# Recognizing a β-sheet surface on an archaeal cupin

The face of a β-sheet poses a mixed chemical problem: a partner must cover nonpolar side chains while accommodating the hydroxyls and charges among them. Here the surface belonged to a cupin from a Euryarchaeota archaeon, and the partner was an 87-residue helical minibinder.

Target sequence: MLGSKPVKIIGAVDDTLEKYARSVIESGVPLNSAESTQWFNRAVCTILHREWPFQTELCTFPPGVDIPVHRHPNVATVEYLVTGSLDLIIDERPTTSRVPIQLLDRLAFRINLAEPHSVEIGNEGASFLSIQEWHDDKDLDHIGHNWEGTTYSSDQAERLHARAE

Starting binder sequence: MSLEEFLELLGIGSEEAEEIVKEAFKYIEEKDLDPEFSEILLRKLYSDLKEGEEDPEEALEDFKFYVDQIAEVSKKLAKVKEESEEQ

In silico complex, binder last:
């Protein structure tokens, strides 16, 4: 919950996704700022913070509602699991940014522009923050509206397991 | 949104739907959610019941799942923020 300070993303002019993600987590996420909500079948994503080119969504997926392989040509993300568990399956193409990012109490996963990925939701469901940097100046909206179907470029797509305590 | 407003919008066409709504309000009252999230979840329940695409009991169970998830998220994020302020 946000304390007595307004949520302001310090260093927005420095423009790195990782710096934004740290600021979001350290400053707290103002749940009372739910600006827009989108349902995807039985899953829901709610925009909690928006300041171009940055956006943060809270996404909640029930068990059995997986995300098929897709990519986002114009959005890079850091995915921070809050509750539940999931597996992120991501393209094996070499990237130095694929190393998990330590954000305070847990690891988060970076997905770079246009990297194919899919998500398998654990048996208890999952709620995660999708912390986003947008590289297209179209109206900011839910990340699910801006995805493209695709296939993995490698038969060695990496599986990363996450479980929140 | 109040229980009475919800039932008025739904149009009291089904005793089963009315019981589902009453159970939903009892459940959410116990959770102390942010009012904006409460409204979001109640509107989804209304849509599910009105359109009739899902079994009313399944709609209620989905509603309860989301209520529990949002409540847990709120608690965990508040704990993370508290820890970062003490560093």
């Amino acid at each position: 919950m946000l304390g007595s300070k307004p949520v302001k993303i310090i260093g927005a002019v420095d423009d790195t996704l990782e710096k934004y993600a740290r600021s979001v987590i350290e400053s707290g996420v103002p749940l009372n700022s739910a600006e827009s909500t989108q349902w995807f079948n039985r899953a829901v994503c709610t925009i909690l913070h928006r300041e171009w080119p940055f956006q943060t969504e809270l996404c909640t997926f029930p068990p059995g509602v997986d995300i098929p392989v897709h990519r986002h040509p114009n959005v890079a993300t850091v995915e921070y699991l809050v509750t539940g568990s999931l597996d992120l399956i991501i393209d094996e193409r070499p990237t130095t940014s694929r190393v998990p990012i330590q954000l305070l109490d847990r690891l988060a996963f970076r997905i770079n522009l246009a990297e194919p990925h899919s998500v398998e939701i654990g048996n208890e469901g999952a709620s995660f923050l999708s912390i986003q940097e947008w590289h297209d100046d179209k109206d900011l909206d839910h990340i699910g509206h801006n995805w493209e179907g695709t296939t993995y470029s490698s038969d060695q797509a990496e599986r990363l397991h996450a479980r929140a305590e | 949104m109040s229980l009475e407003e919800f039932l008025e919008l739904l149009g009291i066409g089904s005793e089963e739907a009315e019981e589902i709504v009453k159970e939903a309000f009892k459940y959410i009252e116990e959770k102390d959610l942010d009012p904006e999230f409460s409204e979001i979840l109640l509107r989804k329940l209304y849509s599910d019941l009105k359109e009739g695409e899902e079994d009313p009991e399944e709609a209620l169970e989905d509603f309860k799942f989301y209520v529990d998830q949002i409540a847990e998220v709120s608690k965990k994020l508040a704990k993370v923020k508290e820890e970062s302020e003490e560093q």

Binder helix 3 initially lay against target A34, T37 and W39, while helix 4 ran from target R42 across T60 and V82 toward S27. Every structure and binding outcome here came from computation, not experiment. Each candidate was built from and compared with the working design, the best one so far.

## I70R and S74E

The helix 4 mutations I70R and S74E brought a predicted gain. I70 had only grazed target L58 and T60, whereas R70 rested against L58. E74 gave up serine's faint contact with target L31, and the binder shifted, separating its F37 from target T46. These contacts did not readily explain the gain. The candidate became the working design.

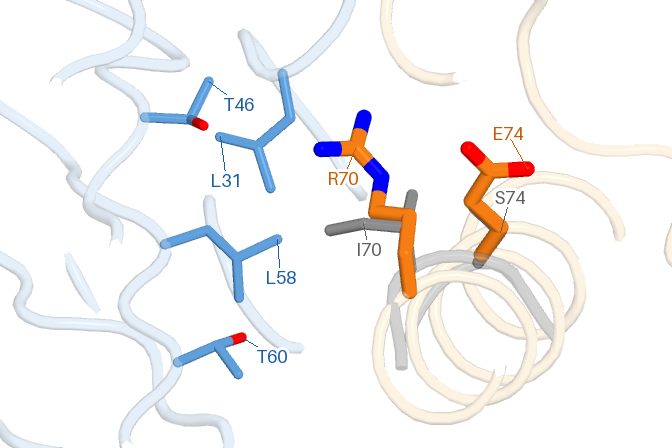
I70R and S74E near target L31, L58 and T60, with old side chains gray, new ones orange and target residues blue. In every panel, a dashed line is a polar contact in that particular model; the text counts only contacts that most of the models share.

## Y66W, Q69W, R70W and K81N

The predicted effect of Y66W, Q69W, R70W and K81N was strongly negative. Binder Y66, Q69 and R70 had engaged target W39, S127 and L58, respectively, but the candidate could not be placed reliably. Three neighboring tryptophans may have overcrowded helix 4's contact face.

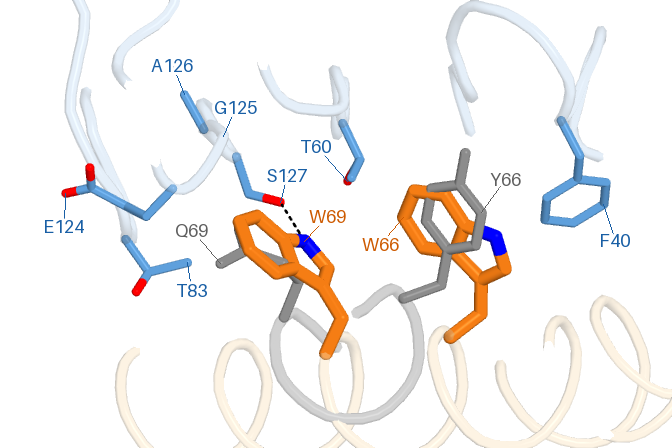
Q69W and Y66W beside target T60, T83 and S127.

## R70L and V73L

Pairing R70L with V73L produced a large predicted loss. Both original residues had touched target L58, and V73 also met target V82. No dependable binding mode emerged, so the cause remained uncertain, although leucine's greasiness was evidently not enough for this nonpolar patch.

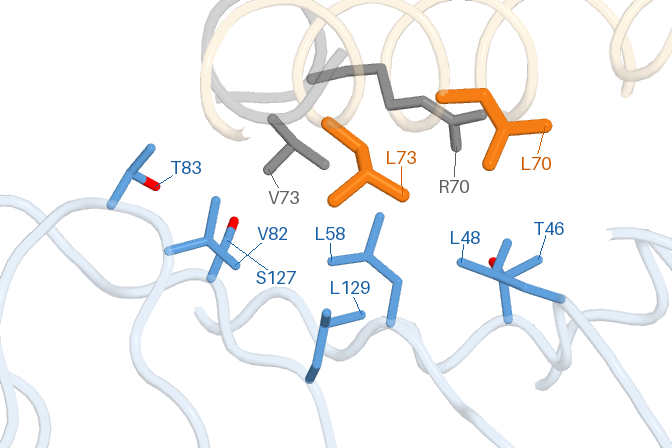
V73L and R70L near target L58, V82 and L129.

## I40D and Y66F

Together, I40D and Y66F were neutral in the prediction. On helix 3, D40 kept isoleucine's contact with target T37 and added a hydrogen bond. F66, lacking tyrosine's hydroxyl, lost the bond to the target R42 backbone but added target V44 to its contacts with W39 and T60. The exchanges may have balanced, and neither mutation was kept.

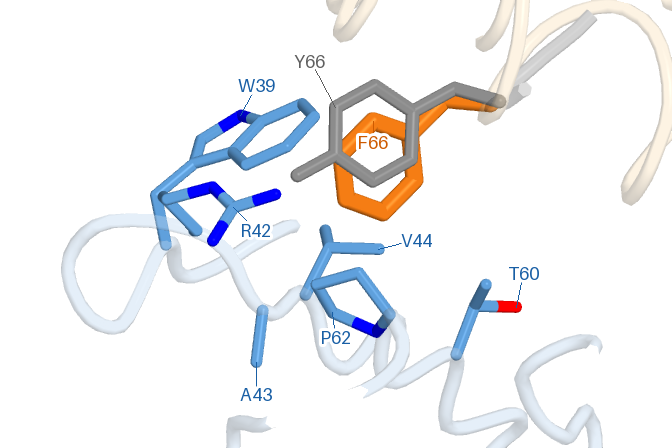
Y66F among target W39, R42, V44 and T60.

## R70I and V73I

A large predicted loss followed R70I and V73I. The original pair had covered target L58 and V82; the candidate had no trustworthy placement. Because the starting design had accommodated I70, suspicion fell on the extra bulk at binder position 73, though that mutation was not isolated.

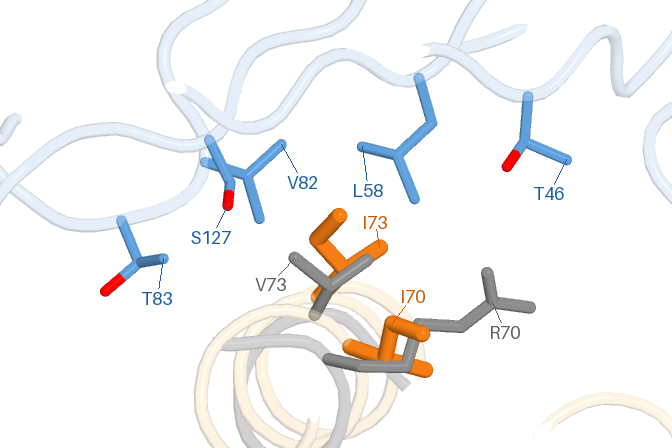
V73I and R70I, overlaid on the working design's pose, near target L58 and V82.

## K44W, D62Y, Y66I and V73I

Combining K44W, D62Y, Y66I and V73I had a sharply negative predicted effect. In a shifted complex, W44 met target Q38 instead of W39, and I66 also lost W39. Y62 replaced the salt bridge to target R42 with hydrogen bonds to the target backbone, while I73 additionally reached target S127. The new contacts apparently could not repay those surrendered.

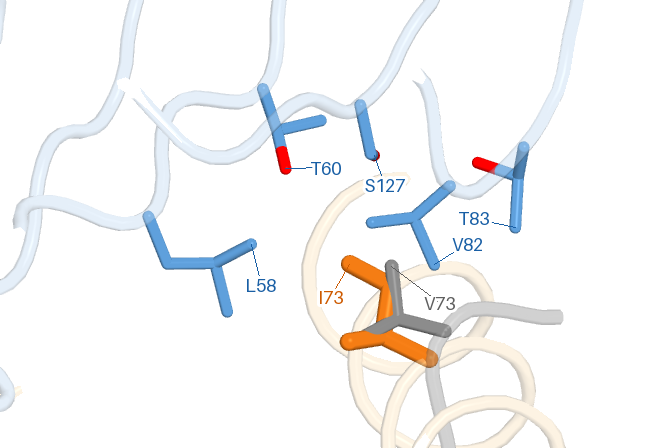
V73I beside target L58, V82 and S127.

## I40L, Y66F, E72S and K76V

The candidate carrying I40L, Y66F, E72S and K76V showed essentially no predicted change. L40 extended from target T37 to A34 and W39, and F66 traded its hydrogen bond for target V44 and P62. S72 gained a hydrogen bond to target T83, but V76 lost lysine's bond to the target V82 backbone. Broader packing perhaps offset the lost bonds; the working design stood.

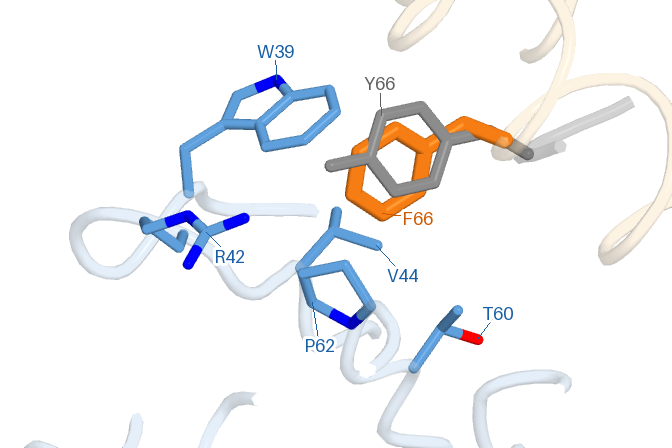
Y66F with target W39, V44, T60 and P62.

## Q69R and L77V

With Q69R and L77V, the predicted loss was large. Binder Q69 had lain against target T60 and hydrogen-bonded to S127, whereas binder L77 had lacked a steady partner. A long, charged arginine may have suited glutamine's polar niche poorly, but the modelled complex was too uncertain to show this.

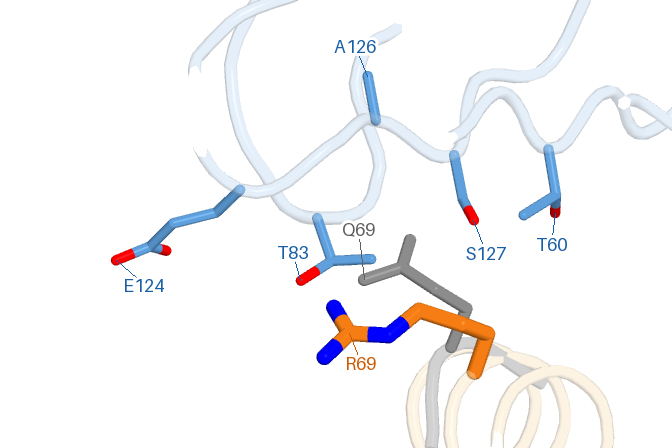
Q69R near target T60, T83 and S127.

## K44I and E72Y

K44I and E72Y also had a strongly negative predicted effect. Binder position 44 still touched target W39, and position 72 still touched target T83, so the contacts left the result unexplained. Both mutations replaced flexible, charged side chains with stiffer, uncharged ones, which might have mattered.

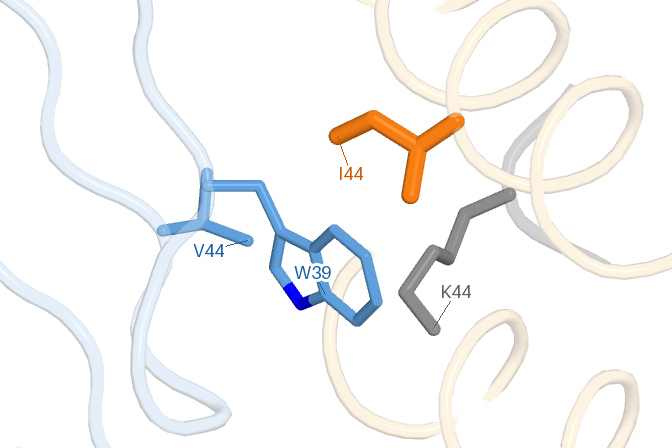
K44I beside target W39 and V44.

## Y66L, R70K, E72N and E83K

Neither a predicted gain nor a loss came from Y66L, R70K, E72N and E83K. L66 kept target T60 and gained V44 but released W39 and R42; the other new residues had no steady partners. The binder shifted, bringing its R43 to target W39 and its K44 and E54 to target R42, possibly in compensation. The candidate was not carried forward.

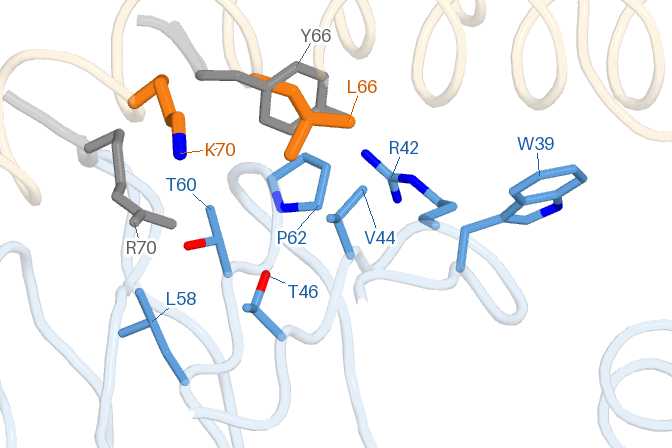
Y66L and R70K near target W39, V44, L58 and T60.

## L33A, F37Y, E54I and Y66F

The predicted effect of L33A, F37Y, E54I and Y66F was positive. Binder loop positions 33 and 54 had no steady target contact before or after. Where F37 had merely brushed the target, Y37 settled against its T37 and V44. F66 lost the hydrogen bond to target R42 but nestled among W39, A43, V44, T60 and P62. Binder I40, L41 and L45 gained contacts with target A34, V44 and W39, respectively.

Fuller packing by both helices plausibly explained the gain. Y66F had also appeared in neutral candidates, so it could not take the credit alone. All four mutations entered the working design.

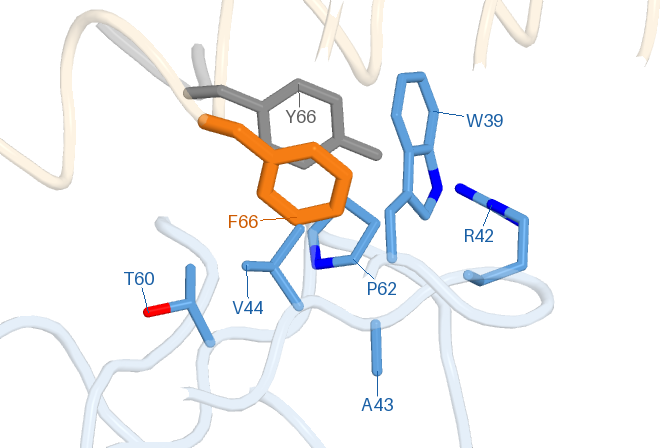
Y66F among target W39, A43, V44, T60 and P62.

## E58W, F63L, F65T and L77W

Introducing E58W, F63L, F65T and L77W along helix 4 gave a predicted loss. W58 forfeited a salt bridge to target R42, L63 lost target W39, and T65 retained only target P62 and P63 from phenylalanine's broad footprint. W77 left target V82 but reached I25, L31 and L129 and hydrogen-bonded to the V29 backbone, apparently too little to compensate.

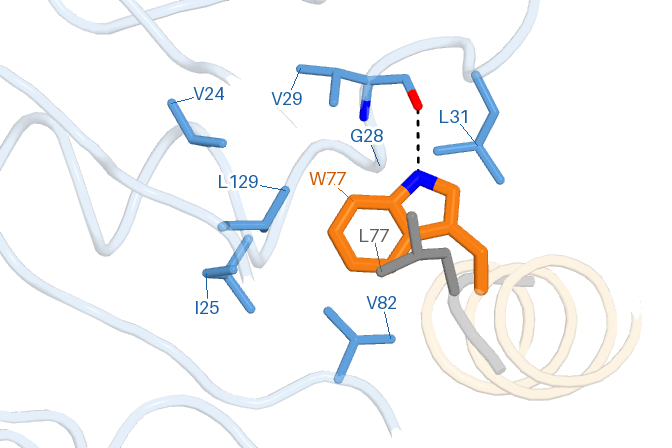
L77W near target I25, V29, L31 and L129.

## E36D, Y37V, E58V and Q69K

A large predicted loss accompanied E36D, Y37V, E58V and Q69K. The shorter D36 lost target A34, V37 lost target T37 and V44, and V58 could not pair with target R42. K69 stayed against target T60 without glutamine's bond to S127. The binder also shifted, and its L41 and L45 lost contacts, suggesting that helix 3 had loosened.

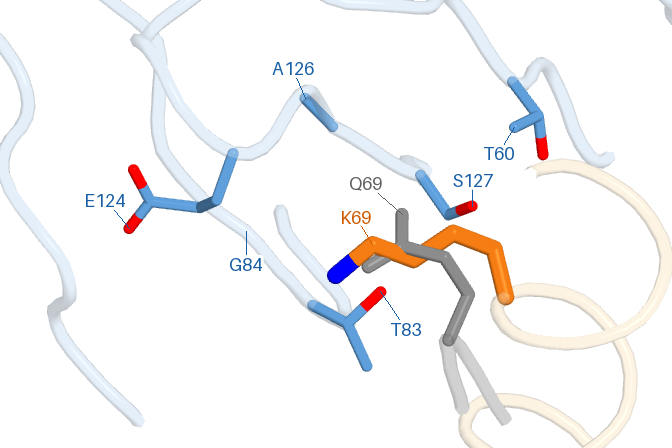
Q69K beside target T60, T83 and S127.

## I40D and Q69N

For I40D with Q69N, the predicted effect was negative. N69 kept the hydrogen bond to target S127 and added others to T60 and T83. However, D40 lost target A34 and scarcely reached T37, binder Y37 lost its packing, and binder K44 moved from target W39 to T37. Disruption along helix 3 probably outweighed the added bonds. I40D had earlier been tolerated alongside Y66F, so any cost seemed to depend on context.

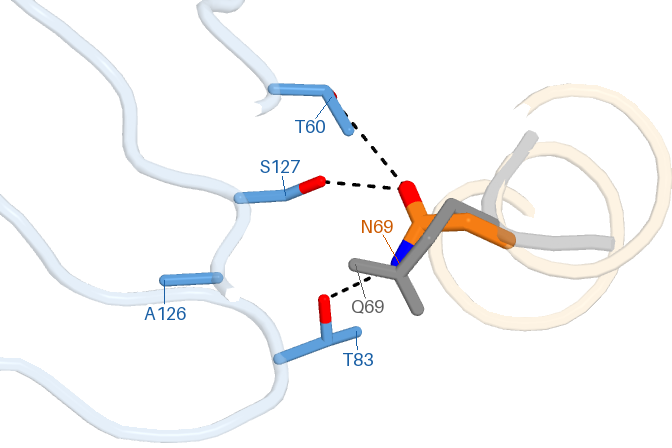
Q69N with target T60, T83 and S127.

## D62W, F65K, V80W and K81N

The mutations D62W, F65K, V80W and K81N led to a large predicted loss. Binder D62 had paired with target R42, and binder F65 had covered target T60 through P63. Farther along helix 4, V80 had only skimmed the target, while K81 met target S27 and G28. No reliable arrangement emerged; removing both a salt bridge and an aromatic cover was a plausible cause.

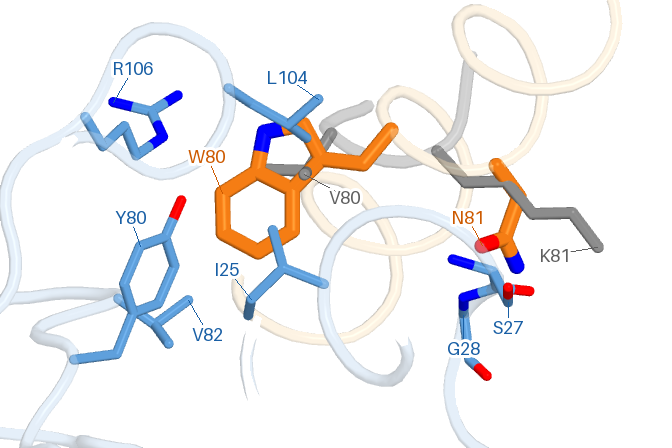
V80W and K81N near target I25, S27, Y80 and L104.

## The resulting design

The best design combined I70R and S74E with L33A, F37Y, E54I and Y66F. It showed a large predicted gain over the start, with a confidently modelled interface.

Final binder sequence: MSLEEFLELLGIGSEEAEEIVKEAFKYIEEKDADPEYSEILLRKLYSDLKEGEIDPEEALEDFKFFVDQRAEVEKKLAKVKEESEEQ

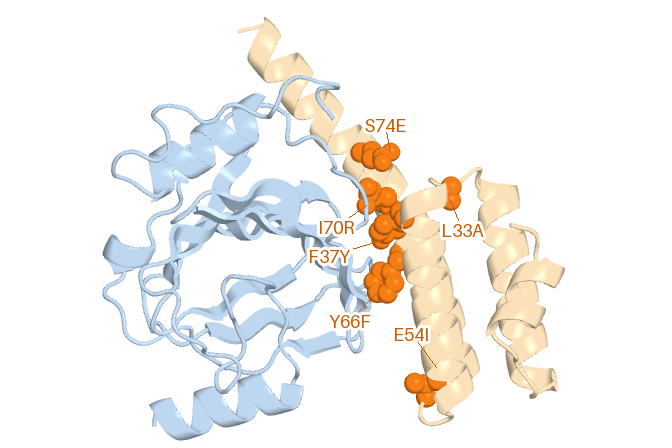
The final complex, with the target pale blue, the binder pale orange and side chains that differ from the start as orange spheres.

## What the predictions favored

The predictions favored nonpolar coverage of target W39, V44, T60 and P62. Binder aromatics Y37, F63, F65 and F66 supplied it, supported by aliphatic I40, L41 and L45 and the long side chain of K44. Around this core, acidic binder E58 and D62 paired with target R42, and the neutral amide of binder Q69 bonded to target S127. Compact binder V73 fitted against target L58 and V82. Binder position 70 accommodated a long, basic side chain.

Disfavored candidates enlarged binder position 73, put charge or bulk at 69, replaced K44 or F65, or removed the acids facing target R42. Because mutations always came in groups, these preferences remained inferences. Overall, the predictions favored preserving the packing of both helices over adding hydrogen bonds or large side chains at its expense.